Scientist: The target is antibiotic biosynthesis monooxygenase from Hyphomicrobiales: MIYVIATVHIHPGKRADFLEAARSVIAHTVKEEGCLSYDLTSSITEPNAFVFVERWASRDALAAHFDTPHLQEWRRVSADYVVDRKVEVIHPEKVEDL

The starting antibody Fv, numbered sequentially along each chain, is: VH: QVQLQQPGAELVKPGASVKLSCKASGYNFTKYAINWVKQRPGQGLEWIGNVQPKNGEANYNEKFKNKATLTVDTSSSTAYMQLSSLTSDDSAFYYCVRSYSMVLEYWGQGTLVTVSA VL: EIVMTQAAPSVPVTPGESVSISCRSSKSFLADFFDYGLNWFLQRPGQSPQLLIYRASNRHSGVPDRFSGSGSETAFTLRTSRVEAEDVGVYYCMQSEQVPKTFGSGTKLELK

Folding the sequences together gives this model.
Amino acid sequence: MIYVIATVHIHPGKRADFLEAARSVIAHTVKEEGCLSYDLTSSITEPNAFVFVERWASRDALAAHFDTPHLQEWRRVSADYVVDRKVEVIHPEKVEDL
Amino acid sequence: QVQLQQPGAELVKPGASVKLSCKASGYNFTKYAINWVKQRPGQGLEWIGNVQPKNGEANYNEKFKNKATLTVDTSSSTAYMQLSSLTSDDSAFYYCVRSYSMVLEYWGQGTLVTVSA
Amino acid sequence: EIVMTQAAPSVPVTPGESVSISCRSSKSFLADFFDYGLNWFLQRPGQSPQLLIYRASNRHSGVPDRFSGSGSETAFTLRTSRVEAEDVGVYYCMQSEQVPKTFGSGTKLELK
Repeated sequence: MIYVIATVHIHPGKRADFLEAARSVIAHTVKEEGCLSYDLTSSITEPNAFVFVERWASRDALAAHFDTPHLQEWRRVSADYVVDRKVEVIHPEKVEDL
Repeated sequence: QVQLQQPGAELVKPGASVKLSCKASGYNFTKYAINWVKQRPGQGLEWIGNVQPKNGEANYNEKFKNKATLTVDTSSSTAYMQLSSLTSDDSAFYYCVRSYSMVLEYWGQGTLVTVSA
Repeated sequence: EIVMTQAAPSVPVTPGESVSISCRSSKSFLADFFDYGLNWFLQRPGQSPQLLIYRASNRHSGVPDRFSGSGSETAFTLRTSRVEAEDVGVYYCMQSEQVPKTFGSGTKLELK
């Protein structure tokens, strides 16, 4: 099981367009085998900053995700909205419930 | 070891169709996309599209969307590309390629398609 | 679509030389932790292409460490030190940032 943290900054004024495209990719991604969760959050202090918080069953599941039509369409459409992106793949040593 | 087995050659007539095969072995066929790449002799490479074996979903290069149809048969671990309405411009090597995270890692040997009257 | 340009169609070499092959994209790639979606392939005579470098700078398994990739945004370079006879062939760059995936026109590495 791995986490992915994808931090995205968008162009001012593109928030509504970005969120519309994001809803589409989320709706398709949650149906993929090995997608455990796929959530988009927004910063309350930076209105143009967003974070995808993702959990995948394996690195292989994430690799298959990158070859899907819905992710490729997302990358095409979002290129006009995104200023920059930082994607981190986290291989946790342990996940504890408190 | 990952293997993508393709027939060496196909001789076809103008106006006909051909269905090229790519038999995968050495891995779980349903976990990885199969891409197809065209190379005319002495020329560069063109990406045609890919297909997800799990559900049959395909992405096409717009240039090829009316030329190529990508399919899979998961029971035989085989990907197919049908090329329609063949002309001499379709004479080329056609490679199937397994991708991982958008990276084209493992290539078949290619099939030489020759369109000749 | 993103156009990939390899300005040099061929590069003559002597075994033991160090060489660089350039590739430029028509659009700037987004920099992230996965690096740029820029890949390098070698096609030896009579063979299918072989992956050398993925995501701009990562050597694929089994690729000799004399091969390295670098670059950012629109300009990328493949370098090989101490060229060997088996390194002759055509080198292609390819972008995997966006569909359609597109290749450069190739740079042939030739023995003098």

All structures and binding changes here are computed predictions for each variant, not measurements.

What happens on swapping VH serine 101 to isoleucine?

Colleague: It is predicted to bind far worse. VH Ser101, in CDR-H3, rests against Ala63 on a target helix, and with isoleucine no reliable complex emerges. The spot may be too tight for a branched side chain.

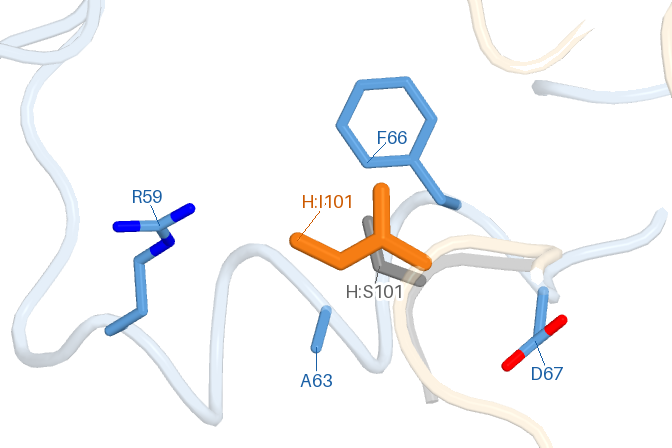
VH serine 101 to isoleucine near target Ala63, Phe66 and Asp67, with the old side chain gray, the new one orange and target residues blue. Only one of the repeated predictions is pictured each time, with dashes for its possible hydrogen bonds; the text follows the consensus of the predictions, so the two can differ.

Scientist: What about VH tyrosine 32 to arginine with VL leucine 30 to phenylalanine?

Colleague: Predicted binding is about the same, so the parent stays. In CDR-H1, the arginine forms a salt bridge with target Asp60, where tyrosine had no steady partner. In CDR-L1, phenylalanine keeps leucine's contact with target Arg85 and adds Val82 and Asp84, though VL Phe34 loses target Val87. Extra contacts need not add up to a gain.

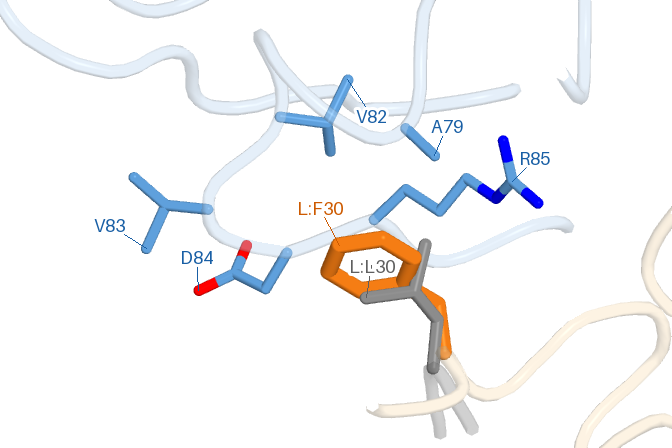
VL leucine 30 to phenylalanine near target Val82, Asp84 and Arg85.

Scientist: And VH tyrosine 100 to serine?

Colleague: That candidate is expected to bind far worse, with no dependable placement. This CDR-H3 tyrosine hydrogen-bonds to target Asp60 and lies against Asp60 and Ala63. Serine keeps a hydroxyl but presumably lacks the reach and the ring's packing surface.

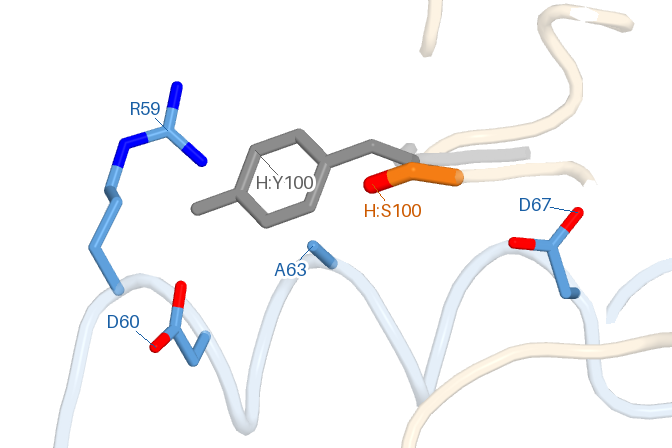
VH tyrosine 100 to serine near target Asp60 and Ala63.

Scientist: Suppose we pair VH alanine 33 to asparagine with VL glutamate 97 to aspartate.

Colleague: The prediction is far worse binding, with no trustworthy pose. VH Ala33 in CDR-H1 sits against target Asp67, while VL Glu97 in CDR-L3 holds target Arg75 through a salt bridge and a backbone hydrogen bond. Aspartate preserves the charge, so crowding by asparagine is plausible, but neither swap is isolated.

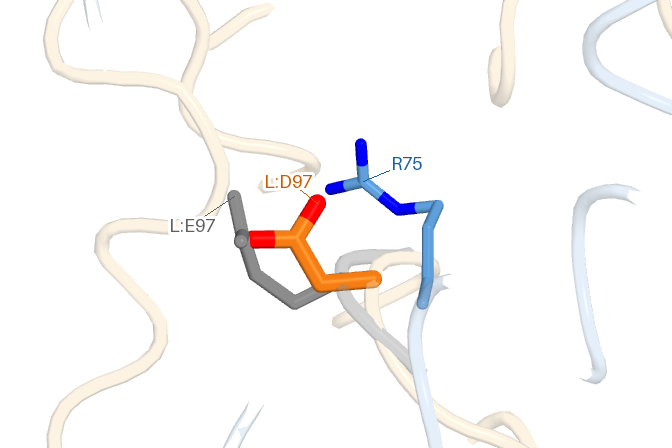
VL glutamate 97 to aspartate beside target Arg75, with the candidate laid onto the parent's pose.

Scientist: How does VH methionine 102 to leucine fare?

Colleague: Predicted binding hardly moves, and the parent is retained. This CDR-H3 methionine touches target Phe66 and Arg75; leucine keeps Phe66 and trades Arg75 for Asp67, while VH Ser101 loses target Ala63. Either hydrophobic side chain seems to suit the aromatic ring.

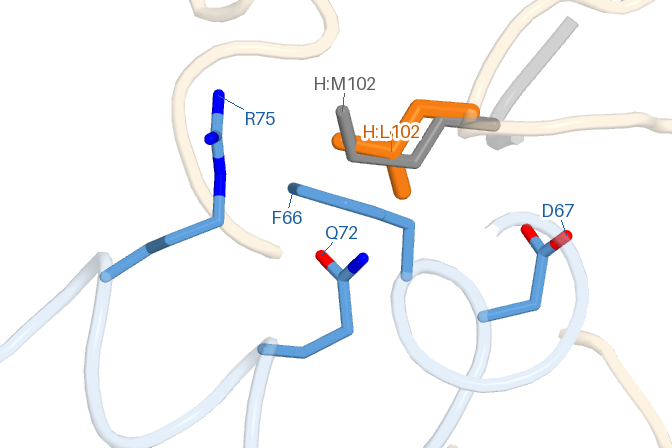
VH methionine 102 to leucine near target Phe66, Asp67 and Arg75.

Scientist: And VH lysine 31 to valine?

Colleague: It is predicted to bind about as well, and is not kept. The CDR-H1 lysine has no consistent partner here. Valine meets target Asp60 and VH Tyr100 picks up target Arg59, but nonpolar contact with a charged group probably offers little.

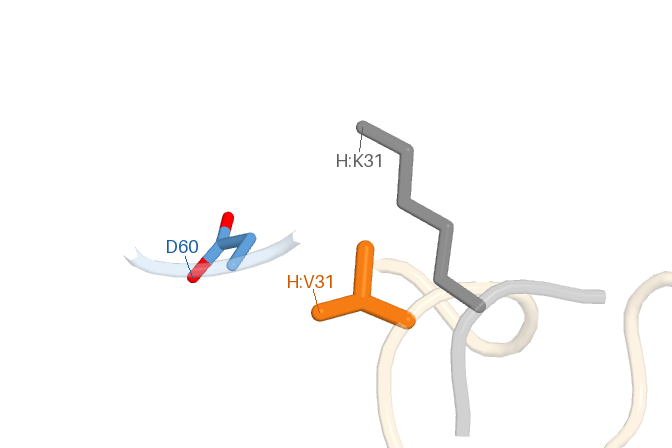
VH lysine 31 to valine beside target Asp60.

Scientist: What does VL valine 99 to tyrosine do?

Colleague: Expected binding is essentially unchanged, so the parent stands. Both side chains lie against target Gln72 from CDR-L3, suggesting room to spare. VL Phe33 gains target Phe66, while VH Ser99 loses its hydrogen bond to target Asp67, and these may offset each other.

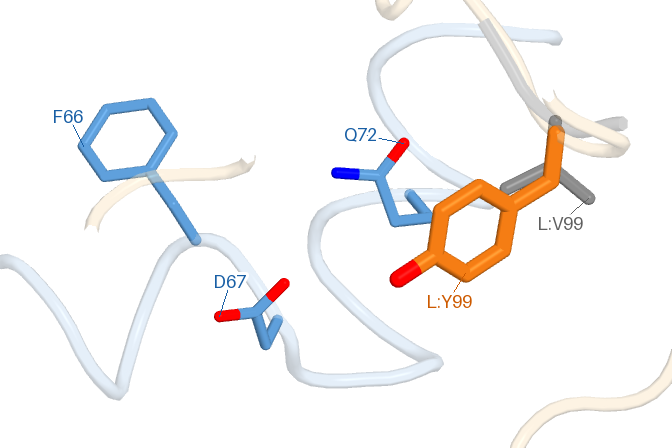
VL valine 99 to tyrosine near target Phe66, Asp67 and Gln72.

Scientist: Take VH asparagine 50 to tyrosine, alanine 58 to leucine and serine 101 to arginine, plus VL phenylalanine 33 to histidine.

Colleague: Together they are predicted to bind far worse, without a credible pose. In the parent, VH Asn50 and Ala58 in CDR-H2 only graze target Asp67 and Pro69 respectively, and VL Phe33 in CDR-L1 brushes target Val87. Arginine puts bulk beside target Ala63, as isoleucine did, which makes it a suspect, though the others could contribute.

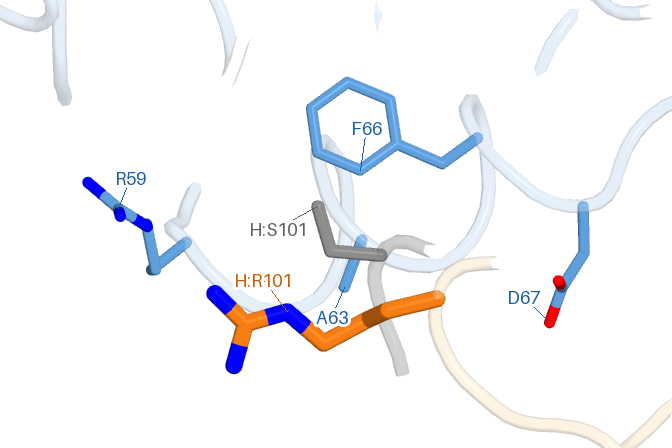
VH serine 101 to arginine near target Arg59, Ala63 and Asp67.

Scientist: What of VH alanine 33 to proline, with VL leucine 30 to isoleucine, aspartate 32 to glycine and glutamate 97 to glycine?

Colleague: Far worse binding is predicted, and the placement is uncertain. The glycines remove the acid paired with target Arg75 and another lying near the target's Arg85 strand, which VL Leu30 also touches. Proline might distort the loop against target Asp67. The causes cannot be separated.

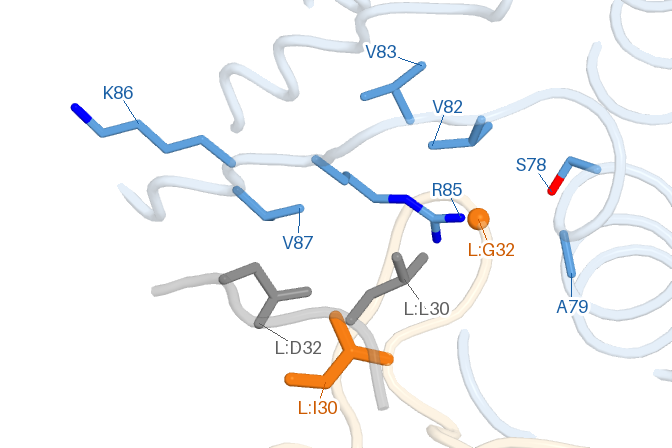
VL aspartate 32 to glycine and leucine 30 to isoleucine near target Arg85, Lys86 and Val87, with the candidate laid onto the parent's pose.

Scientist: And VL glutamate 97 to arginine alone?

Colleague: This is predicted to bind far worse, yielding no convincing complex. A positive charge replaces the acid that pairs with target Arg75, so attraction likely becomes repulsion.

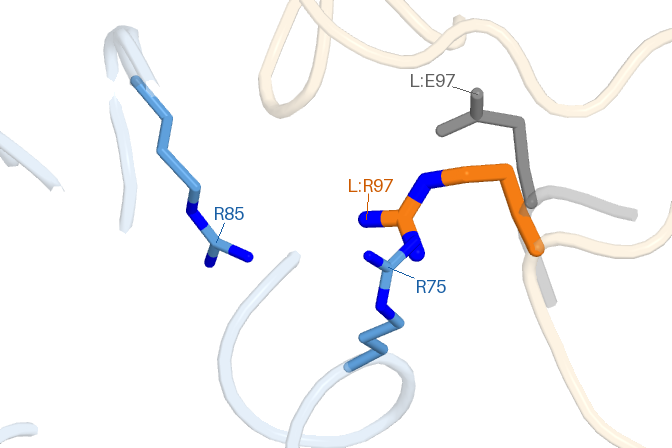
VL glutamate 97 to arginine near target Arg75 and Arg85.

Scientist: How about VH glutamine 52 to leucine with VL phenylalanine 33 to tyrosine?

Colleague: This candidate is predicted to bind better and becomes the parent. In CDR-H2, leucine gives up glutamine's hydrogen bond to the target's Asp67 backbone, but keeps packing there and extends to Thr68. The tyrosine settles against target Lys86, where phenylalanine only skimmed Val87. VH Ser101 also gains target Phe66, and VH Met102 gains target Gln72. Closer packing may outweigh the lost bond, though the credit belongs to the pair.

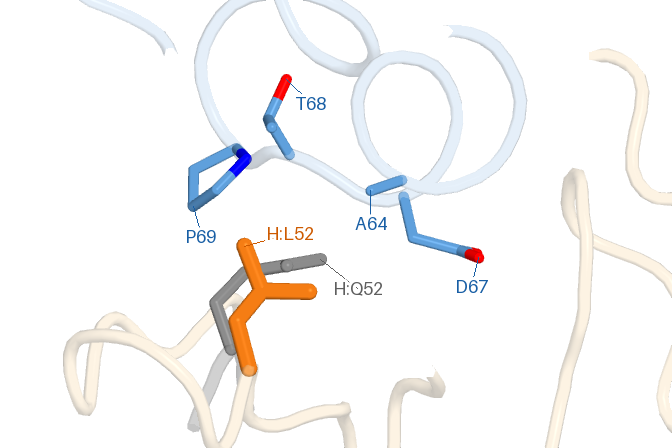
VH glutamine 52 to leucine near target Asp67, Thr68 and Pro69.

Scientist: From there, what about VH methionine 102 to proline and VL aspartate 32 to proline?

Colleague: Predicted binding is far worse, with no settled pose. In this parent, VH Met102 contacts target Phe66, Gln72 and Arg75, and its backbone hydrogen-bonds to Asp67. VL Asp32 in CDR-L1 forms a salt bridge with target Arg85. Proline has neither a backbone NH nor a charge, and it restricts loop shape, so either swap could be responsible.

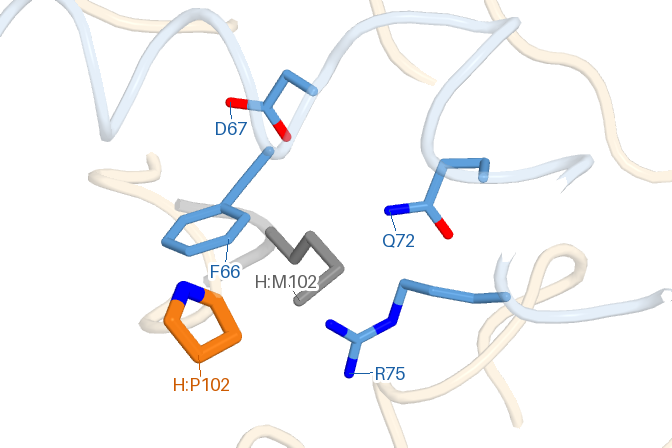
VH methionine 102 to proline near target Phe66, Asp67, Gln72 and Arg75.

Scientist: Consider VH serine 99 to methionine and methionine 102 to leucine, with VL glutamate 97 to aspartate and valine 99 to isoleucine.

Colleague: The set is predicted to bind better, making it the new parent. VH Met99 in CDR-H3 packs against target Asp67 in place of serine's hydrogen bond. VH Leu102 loses target Arg75 but keeps Phe66, Gln72 and the backbone bond to Asp67. VL Asp97 still holds target Arg75, though not Arg85, which glutamate also reached in the previous parent. VL Ile99 adds target Arg76 to Gln72.

The pose shifts, too. VH Asn50 moves its hydrogen bond from the target's Asp67 backbone to Gln72, VH Glu57 bonds to target His70, and VH Ala33 and Leu52 leave Asp67. The gain may come from this overall reseating, and no single swap can claim it.

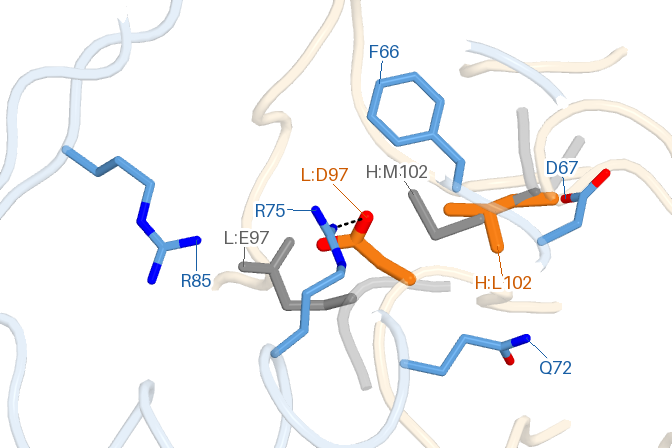
VH methionine 102 to leucine and VL glutamate 97 to aspartate near target Phe66, Asp67, Gln72 and Arg75.

Scientist: And VL leucine 30 to glutamine?

Colleague: There is no real change in predicted binding, so we keep the parent. Leucine now only grazes target Arg75 and Arg85, and glutamine finds no steady partner. VL Asp32 loses its bridge to target Arg85, apparently at little cost.

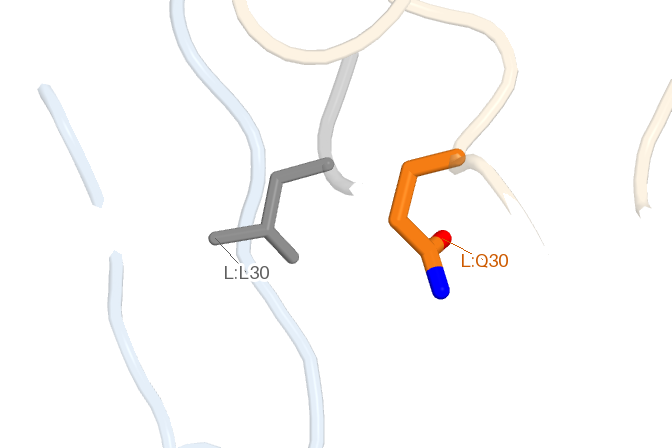
VL leucine 30 to glutamine, with the parent laid onto the new pose and no target residue close enough to draw.

Scientist: What about VL tyrosine 33 to phenylalanine with VL isoleucine 99 to threonine?

Colleague: That is expected to bind far worse, and no pose is reliable. VL Tyr33 now lies against target Phe66 and Val87, and VL Ile99 against target Gln72 and Arg76. One swap removes a hydroxyl, while the other shrinks a nonpolar surface and makes it polar. Earlier parents accommodated phenylalanine, and the contacts don't explain so large a drop.

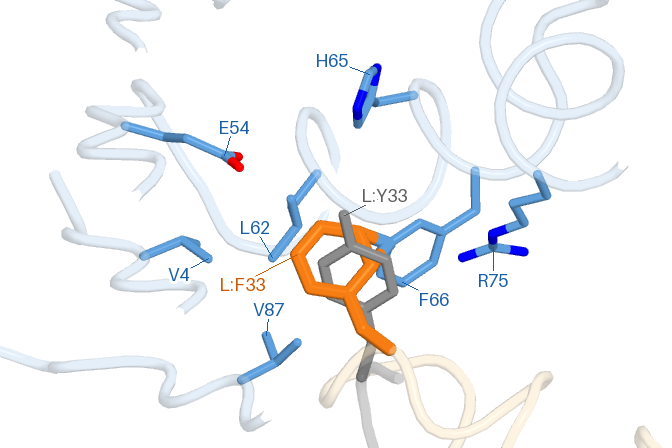
VL tyrosine 33 to phenylalanine near target Phe66, Arg75 and Val87.

Scientist: And VL lysine 101 to tyrosine?

Colleague: It is predicted to bind better and is carried forward. This CDR-L3 lysine hydrogen-bonds to target Gln72 in the parent. Tyrosine keeps that bond and adds packing against the same residue, which probably explains the gain. VH Asn59 also acquires a hydrogen bond to the target's Pro69 backbone.

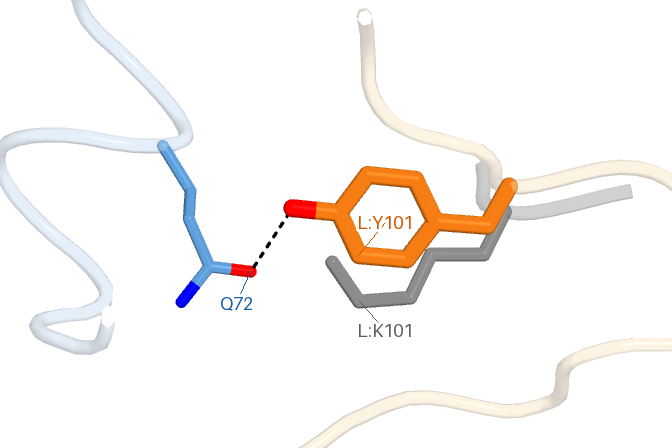
VL lysine 101 to tyrosine beside target Gln72.

Scientist: Which design comes out best overall?

Colleague: That last candidate, carrying VH Leu52, Met99 and Leu102 with VL Tyr33, Asp97, Ile99 and Tyr101. It is predicted to bind far better than the start, with moderate confidence in the interface.

Its sequence is: VH: QVQLQQPGAELVKPGASVKLSCKASGYNFTKYAINWVKQRPGQGLEWIGNVLPKNGEANYNEKFKNKATLTVDTSSSTAYMQLSSLTSDDSAFYYCVRMYSLVLEYWGQGTLVTVSA VL: EIVMTQAAPSVPVTPGESVSISCRSSKSFLADYFDYGLNWFLQRPGQSPQLLIYRASNRHSGVPDRFSGSGSETAFTLRTSRVEAEDVGVYYCMQSDQIPYTFGSGTKLELK

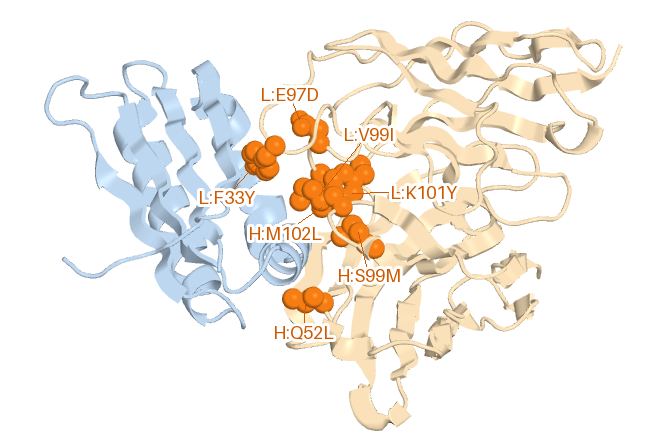
The whole final complex, with the target pale blue, the binder pale orange and side chains that differ from the start as orange spheres.

Scientist: So what does this target want from a binder?

Colleague: The predictions favor covering its helical surface from Asp60 to Arg76. Single swaps support tyrosine at VH 100 for target Asp60, a small residue at VH 101 against Ala63, and tyrosine at VL 101 for Gln72. Target Arg75 appears to want an acid at VL 97, and Phe66 accepts methionine or leucine at VH 102.

Combined swaps support nonpolar packing from VH Leu52 near target Thr68 and Pro69, VH Met99 at Asp67 and VL Ile99 at Gln72 and Arg76, plus VL Tyr33 against Phe66 and Val87. VL 30 seems tolerant.

The predictions disfavor bulk at VH 101, losing the ring at VH 100 and a positive charge facing Arg75. Proline or glycine in the contacting loops also warrants caution, though that evidence comes only from combinations.